User: The target is a discoidin domain-containing protein from Streptomyces.

Target sequence: MFLVVLALVAWLARAQLSELFTFAEDSAGDPKPLHPTQARASSQARSHGAQAAFDGFNNRYWAPAAPGSGTGQYLEAGFEHPVRLRKLLITSGSSAKPDEFLRQARPSEITVTLVSAQGERTTKDLHLDDTPGQQSFDVQGSDVTRVRLTVQAAYGARQDRRVAIAEVEFFGRQ

Starting minibinder: DEESYNFALAVIESRGVSLDDLDPDEGFNYMRLFKGFDEKGNRAKYEGYIVAEYDEETGKFYPELVDEEEAKRLEKEADERKRQ

Computed backbone of the complex, before any changes:
Amino acid sequence: MFLVVLALVAWLARAQLSELFTFAEDSAGDPKPLHPTQARASSQARSHGAQAAFDGFNNRYWAPAAPGSGTGQYLEAGFEHPVRLRKLLITSGSSAKPDEFLRQARPSEITVTLVSAQGERTTKDLHLDDTPGQQSFDVQGSDVTRVRLTVQAAYGARQDRRVAIAEVEFFGRQ
Amino acid sequence: DEESYNFALAVIESRGVSLDDLDPDEGFNYMRLFKGFDEKGNRAKYEGYIVAEYDEETGKFYPELVDEEEAKRLEKEADERKRQ
């Protein structure tokens, strides 16, 4: 009886300490780029598919098939091996260039959904400023295999424009 | 120059990109090579660029590693061509 209780306590304590140590170690190190191996979208306009947001080429962008704000439309990145996510950098709109930035709509509200290797889901709501170039967001997950960005609202939505995301960059550790 | 091409192609392929998927009319094709974050940890800094220029004579893209100054020059040239 006594030894079994000690074994259970030691096992539980080890699990807790292991998780805290892993988190502390990762938090102390510089985040590194994480490159997704899979790209999906809810829909995509011709020549503006999901890969354009993740492929590292900043002259390309994803846009959904329908014009307007893109509310409910999403991008999703998949990782071959689980990653430890720490940051997202988002370049909203069709381009980081100021004279092109306003040619499409830009997301103002994004819900990020993290999916773990065990299927656990967590969400975080991001508010984006209407500025060209990168915006940085602290988004943390310890065993992430998929990241979905769902557009909830947009700046400059019009019937002749689509919400656009030029690039999403992931940082952390593998 | 062959070293630059081979390195640039290897990086592009490691990101799952095919040169055949690039559009010659889509303007300036480039990617940035991450160096680190700024002192506050809020902005990414880059140390080099891979530019994939289209050659109309061969009908192919030729990626190469360039520095920031050269990337800016090539981008300006591409923007001028698009406006014309």

All structures and binding changes here are computed predictions, not laboratory measurements.

What happens in the first step, with F34N in the binder's first strand and A44G in its second?

Reply: The predicted effect is negative, so the start remains the incumbent. Binder Phe34 rests against the target's Pro33 and Phe171, while Ala44 grazes target Leu89 and Gln134. The variant cannot be placed reliably. Losing nonpolar surface is a plausible cause, but neither edit can be blamed alone.

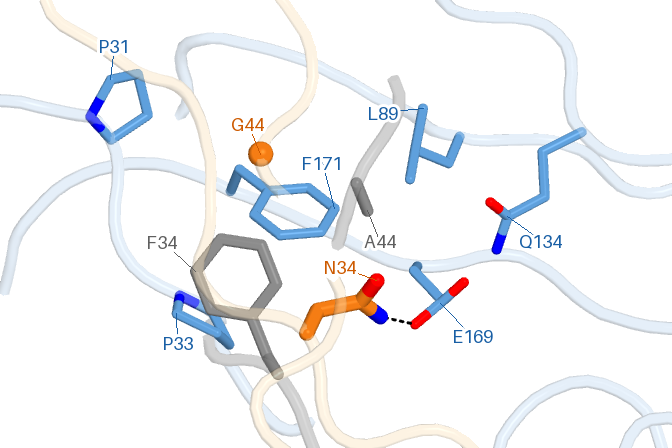
F34N and A44G near target Pro33, Leu89, Gln134 and Phe171, with old side chains gray, new ones orange and target residues blue. Throughout, dashed lines are the polar contacts of just the one model drawn; the description keeps to bonds found in a majority of the models.

User: What about Y46H, in the second strand?

Reply: This has a negative predicted effect. Binder Tyr46 hydrogen-bonds to the target's Gln134 and Glu169, and with histidine no dependable binding arrangement emerges. The shorter side chain may fail to reach those partners.

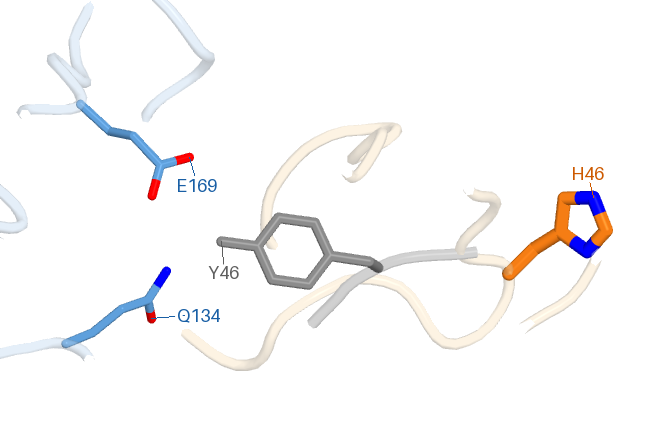
Y46H beside target Gln134 and Glu169.

User: How does Y30M, in the first strand, fare?

Reply: The predicted effect is positive, and Met30 enters the incumbent. Tyrosine's packing against target Asn58 goes, but the hydrogen bond between their backbones survives. Target Asn59 now bonds to the binder's backbone at Met30 instead of Glu26. A flexible side chain may let the strand settle more comfortably along this target loop.

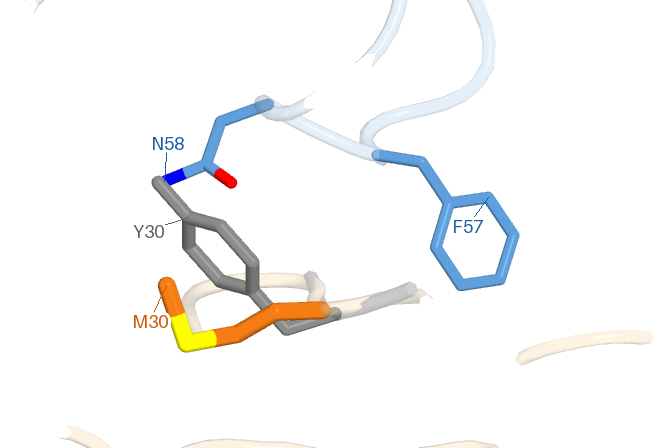
Y30M with target Phe57 and Asn58.

User: And N29Y next door, together with E75Q in the second helix?

Reply: Together they have a positive predicted effect, and both are carried forward. In the incumbent, Asn29 lies against only Phe57 of the target, whereas tyrosine also covers Asn59 and Arg60. Binder Glu26 gains a hydrogen bond to target Asn59. Meanwhile, E75Q gives up a salt bridge to target Lys97. The ring's broader contact may outweigh that loss, though the edits are not tested separately.

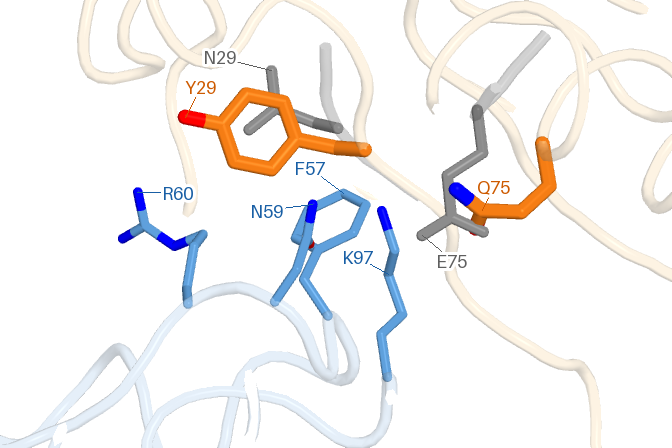
N29Y and E75Q with target Phe57, Asn59, Arg60 and Lys97.

User: What does G36S do in the first strand?

Reply: Its predicted effect is positive, making this the new incumbent. Glycine has no lasting contact, and serine only brushes the target's Asp30 to Pro33 loop and Phe171. The binder shifts, however. Its Phe37 trades packing against target Pro31 for a backbone hydrogen bond and reaches target Ser136, while its Phe34 meets target Glu169. Binder Gly41 loses its bond to target Lys87. Serine may act indirectly, by steadying a strand that glycine leaves flexible.

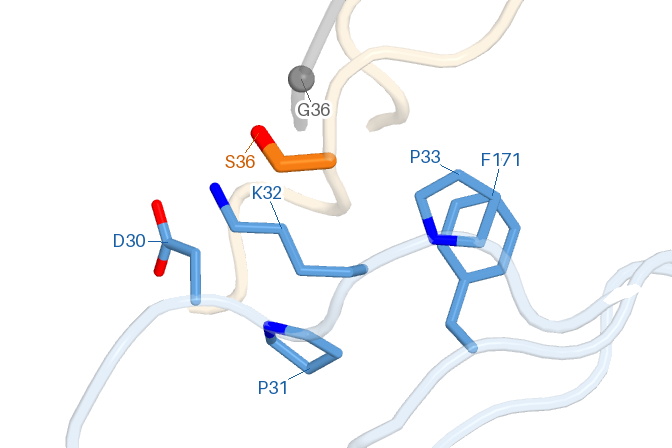
G36S beside target Asp30, Pro31, Lys32, Pro33 and Phe171.

User: Suppose R15Y in the first helix comes with E26H in the loop before the first strand.

Reply: The predicted effect is strongly negative. Binder Arg15 has a backbone-mediated hydrogen bond with target Gln51 and leans on Asp55; tyrosine bonds to target His35 instead and lies against Asp55 and Gly56. Binder His26 bonds to the backbone of target Asn59, the residue glutamate also engages. The binder moves, losing its Tyr29 contact with target Asn59 and its Phe37 backbone bond to target Pro31. The new contacts apparently fail to compensate, but each edit's share is unknown.

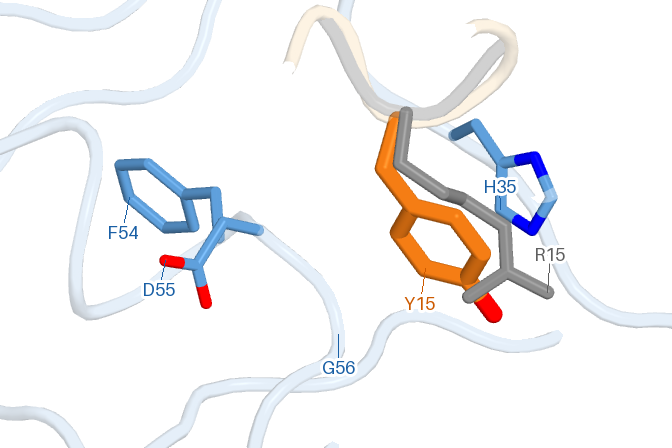
R15Y with target His35, Phe54, Asp55 and Gly56.

User: What about R15S with F37R, in the first strand?

Reply: This pair is also strongly negative in its predicted effect, and the variant has no trustworthy placement. Binder Phe37 normally nestles among the target's Lys87, Leu89, Ser136 and Phe171. Arginine would bring a positive charge to a partly nonpolar patch beside a lysine, while serine is probably too short to replace binder Arg15 against target Asp55. Either or both could matter.

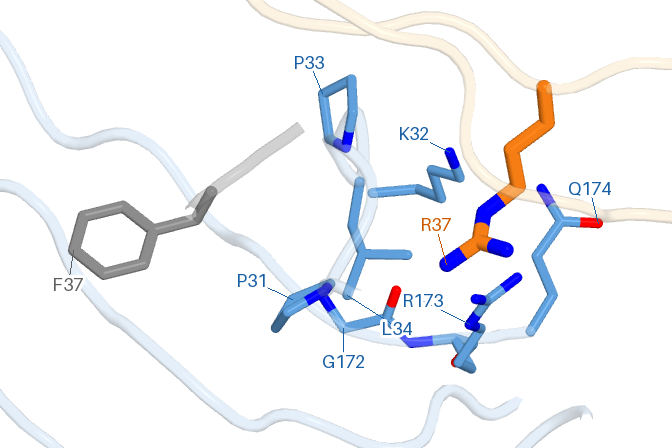
F37R overlaid on the incumbent's pose, near target Pro31 to Leu34 and Gly172 to Gln174.

User: How do Y29I and M31W, both in the first strand, turn out?

Reply: They have a strongly negative predicted effect. Binder Tyr29 and Met31 both press against target Phe57, with the methionine also touching target Gly56. After the edits, the complex is too uncertain to read contacts from. Isoleucine lacks tyrosine's broad face and tryptophan may crowd the loop, but this step cannot separate the two.

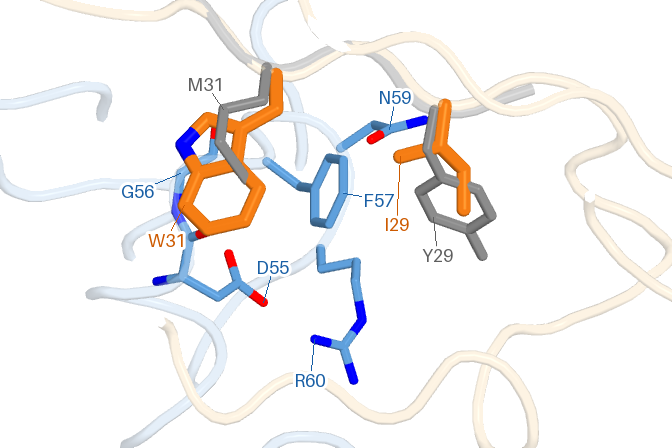
Y29I and M31W overlaid on the incumbent's pose, with target Gly56, Phe57, Asn59 and Arg60.

User: And E26Y by itself?

Reply: The predicted effect is negative. Binder Glu26 hydrogen-bonds to target Asn59 but sits near the like-charged target Glu100. Tyrosine removes that repulsion, touches both residues and bonds to Glu100. Yet the bond to Asn59 disappears, as does binder Tyr29's contact with it, suggesting that the fit around this asparagine matters more than relieving the charge.

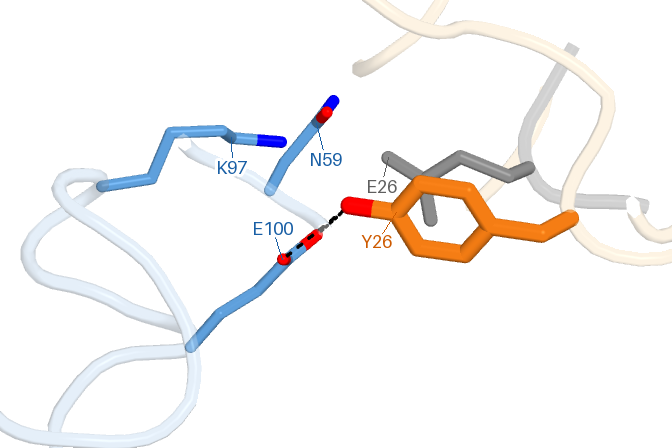
E26Y among target Asn59, Lys97 and Glu100.

User: What follows from F28Q, early in the first strand?

Reply: A strongly negative predicted effect. Either residue makes a backbone hydrogen bond to target Asn59, so the local contacts do not explain it. Farther along, binder Phe34 leaves target Glu169, and Phe37 loses its backbone bond to target Pro31 and its contact with Ser136. The ring may support the binder's own fold and so position the strand.

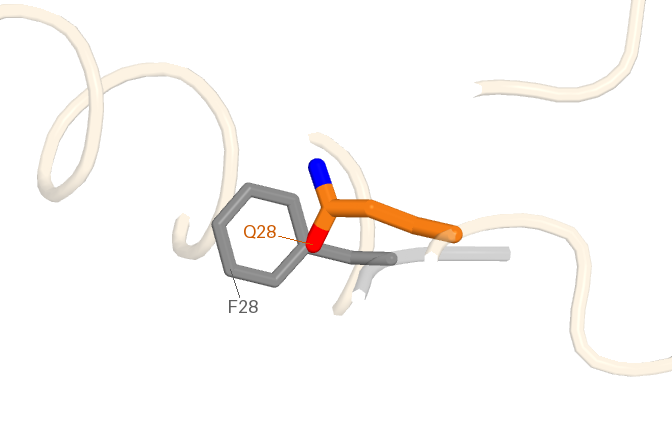
F28Q, with no target residue close enough to draw.

User: What does M30S do?

Reply: Here the predicted effect is negative, so Met30 stays. In the current incumbent it only skims the target's Gly56, Phe57 and Asn58, and serine does the same. The contacts of binder Phe34 and Phe37 rearrange as they do with F28Q. Methionine's nonpolar length may help hold the strand in place.

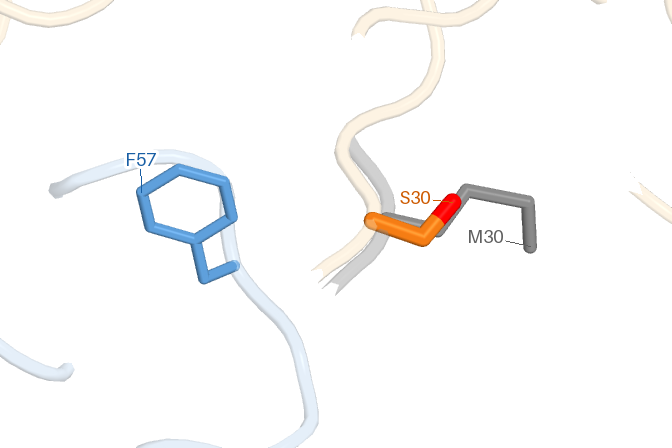
M30S beside target Phe57.

User: How about Y46P?

Reply: Proline has a negative predicted effect. It loses tyrosine's hydrogen bond to target Gln134 and makes no stable contact of its own, while binder Phe34 comes away from target Pro33 and Glu169. As with histidine, reach may be lacking, and proline could also distort the second strand.

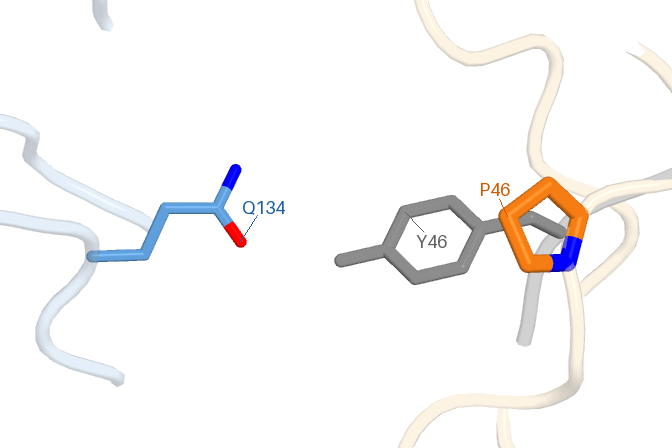
Y46P with target Gln134.

User: And K82R, in the second helix?

Reply: The predicted effect is negative, although the charge is unchanged. Binder Lys82 forms a salt bridge with target Glu100, despite lying near target Lys97. Arginine holds no persistent contact, and the binder shifts, losing its Phe37 backbone bond to target Pro31. Lysine's smaller tip may fit better between these opposite charges.

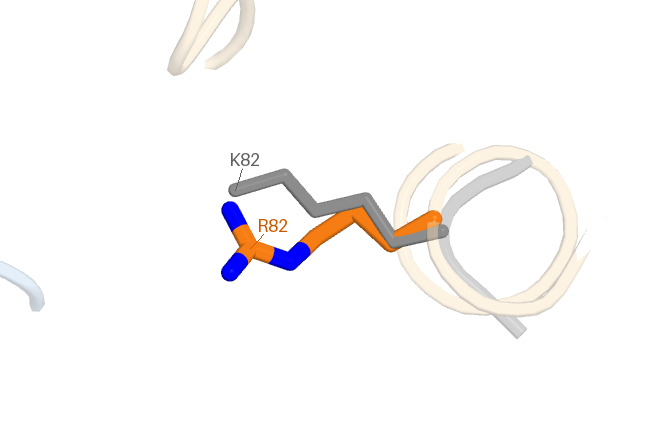
K82R, with no target residue near enough to show.

User: What does F34R do by itself?

Reply: Its predicted effect is negative. Binder Phe34 contacts the target's Pro33, Glu169 and Phe171. Arginine keeps the latter two, adding a salt bridge to Glu169 and a hydrogen bond to target Gln134, but leaves Pro33. Those polar gains may not repay the lost nonpolar contact and the cost of drawing a charge out of water.

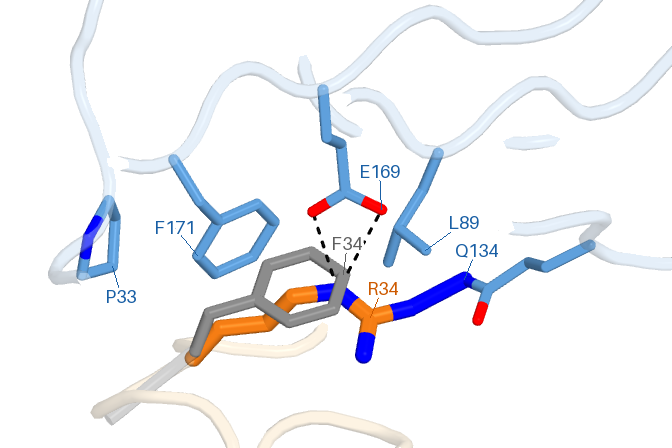
F34R with target Pro33, Leu89, Gln134, Glu169 and Phe171.

User: What about E39D, in the loop between the first two strands?

Reply: The predicted effect is about neutral, and the incumbent keeps Glu39. Glutamate forms a salt bridge with target Arg86 and touches Pro31 and Lys87, but lies near the target's acidic Asp30. Aspartate sheds both the packing and that repulsion, and pairs with Arg86 and Lys87. The gains and losses seem to cancel.

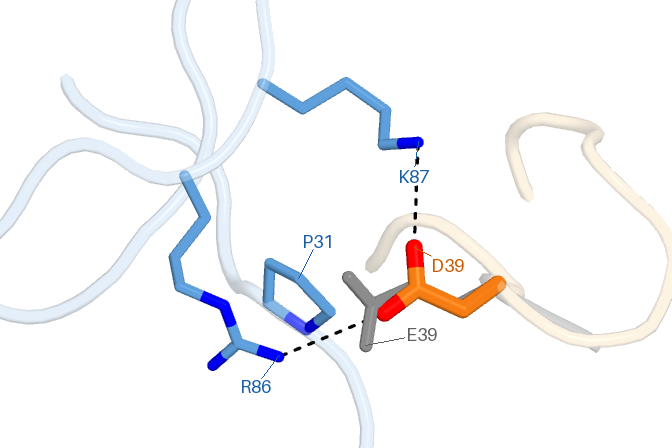
E39D near target Pro31, Arg86 and Lys87.

User: How does F34P fare together with Q75E?

Reply: The predicted effect is positive, and both edits join the incumbent. Binder Pro34 keeps phenylalanine's contacts with target Pro33 and Phe171, while giving up Glu169. Restoring binder Glu75 turns a glancing contact with target Lys97 back into a salt bridge. Binder Ala44 also settles against target Phe171, and binder Asp79 against Lys97. A compact nonpolar ring and the recovered charge pair could both help, but neither is isolated.

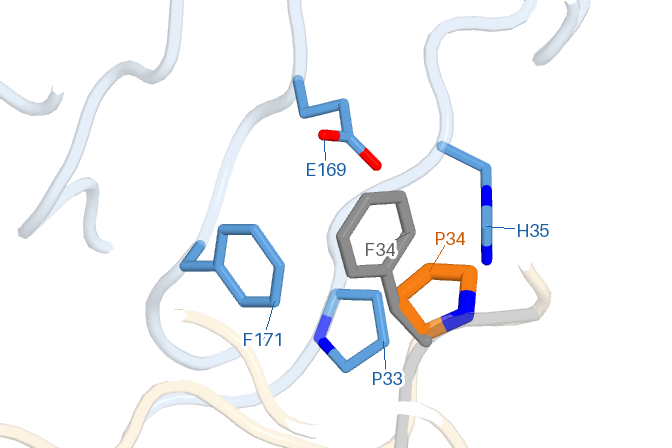
F34P with target Pro33, His35, Glu169 and Phe171.

User: And K35R, in the first strand?

Reply: This step has an essentially neutral predicted effect, so Lys35 stays. Both side chains make only faint contact with the target's Lys32 and Pro33, which may explain the tolerance. Elsewhere, binder Glu39 gains packing against target Lys87, while binder Asp79 loses its packing against target Lys97.

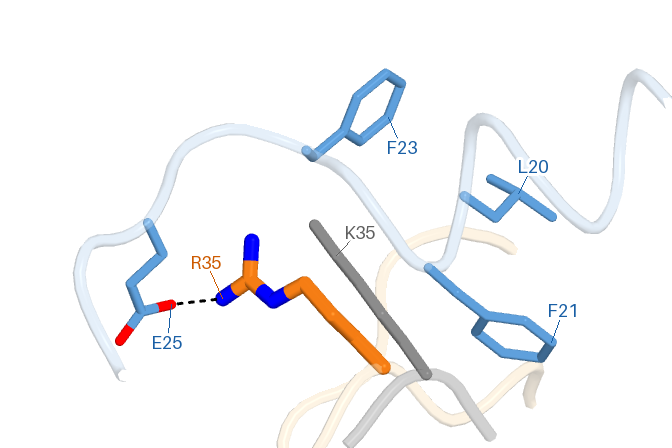
K35R with target Leu20, Phe21, Phe23 and Glu25.

User: Which design ranks best overall?

Reply: The one carrying N29Y, Y30M, F34P and G36S, with position 75 back at its starting glutamate. Its predicted binding is far better than the start's, and its interface is modelled with confidence.

Final sequence: DEESYNFALAVIESRGVSLDDLDPDEGFYMMRLPKSFDEKGNRAKYEGYIVAEYDEETGKFYPELVDEEEAKRLEKEADERKRQ

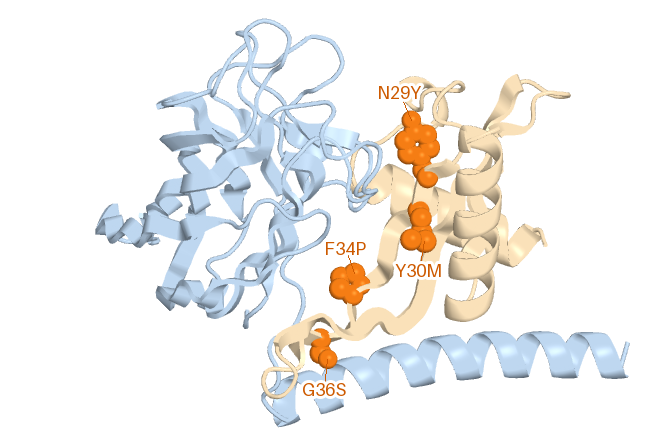
The final complex, with the target pale blue, the binder pale orange and side chains that differ from the start as orange spheres.

User: What does this target want from a binder?

Reply: The predictions favor a first strand that covers two nonpolar patches. Around target Phe57, they favor an aromatic Tyr29 and a flexible Met31 on the binder, supported by its Ile12 and Val17. Around target Phe171, Pro33 and Leu89, they favor binder Phe37, a nonpolar residue such as proline at 34, and the small Ala44. Binder Phe28, Met30 and Ser36 are preferred despite little side-chain contact, perhaps because they shape the strand.

Polar contacts border these patches. The binder's Arg15, Glu26, Asn42 and Tyr46 hydrogen-bond to the target's Gln51, Asn59, Ser136 and Gln134, respectively. Either acidic residue at binder position 39 pairs with target Arg86, binder Glu75 and Asp79 pair with target Lys97, and binder Lys82 with target Glu100.

The predictions disfavor the polar replacements tried at binder positions 28, 30 and 34, shorter residues at 46, tyrosine at 26 and arginine at 82. Replacing Arg15, Tyr29, Met31 or Phe37 also looks risky, though that evidence comes only from paired edits. An added hydrogen bond or salt bridge is not expected to help much when it displaces existing packing.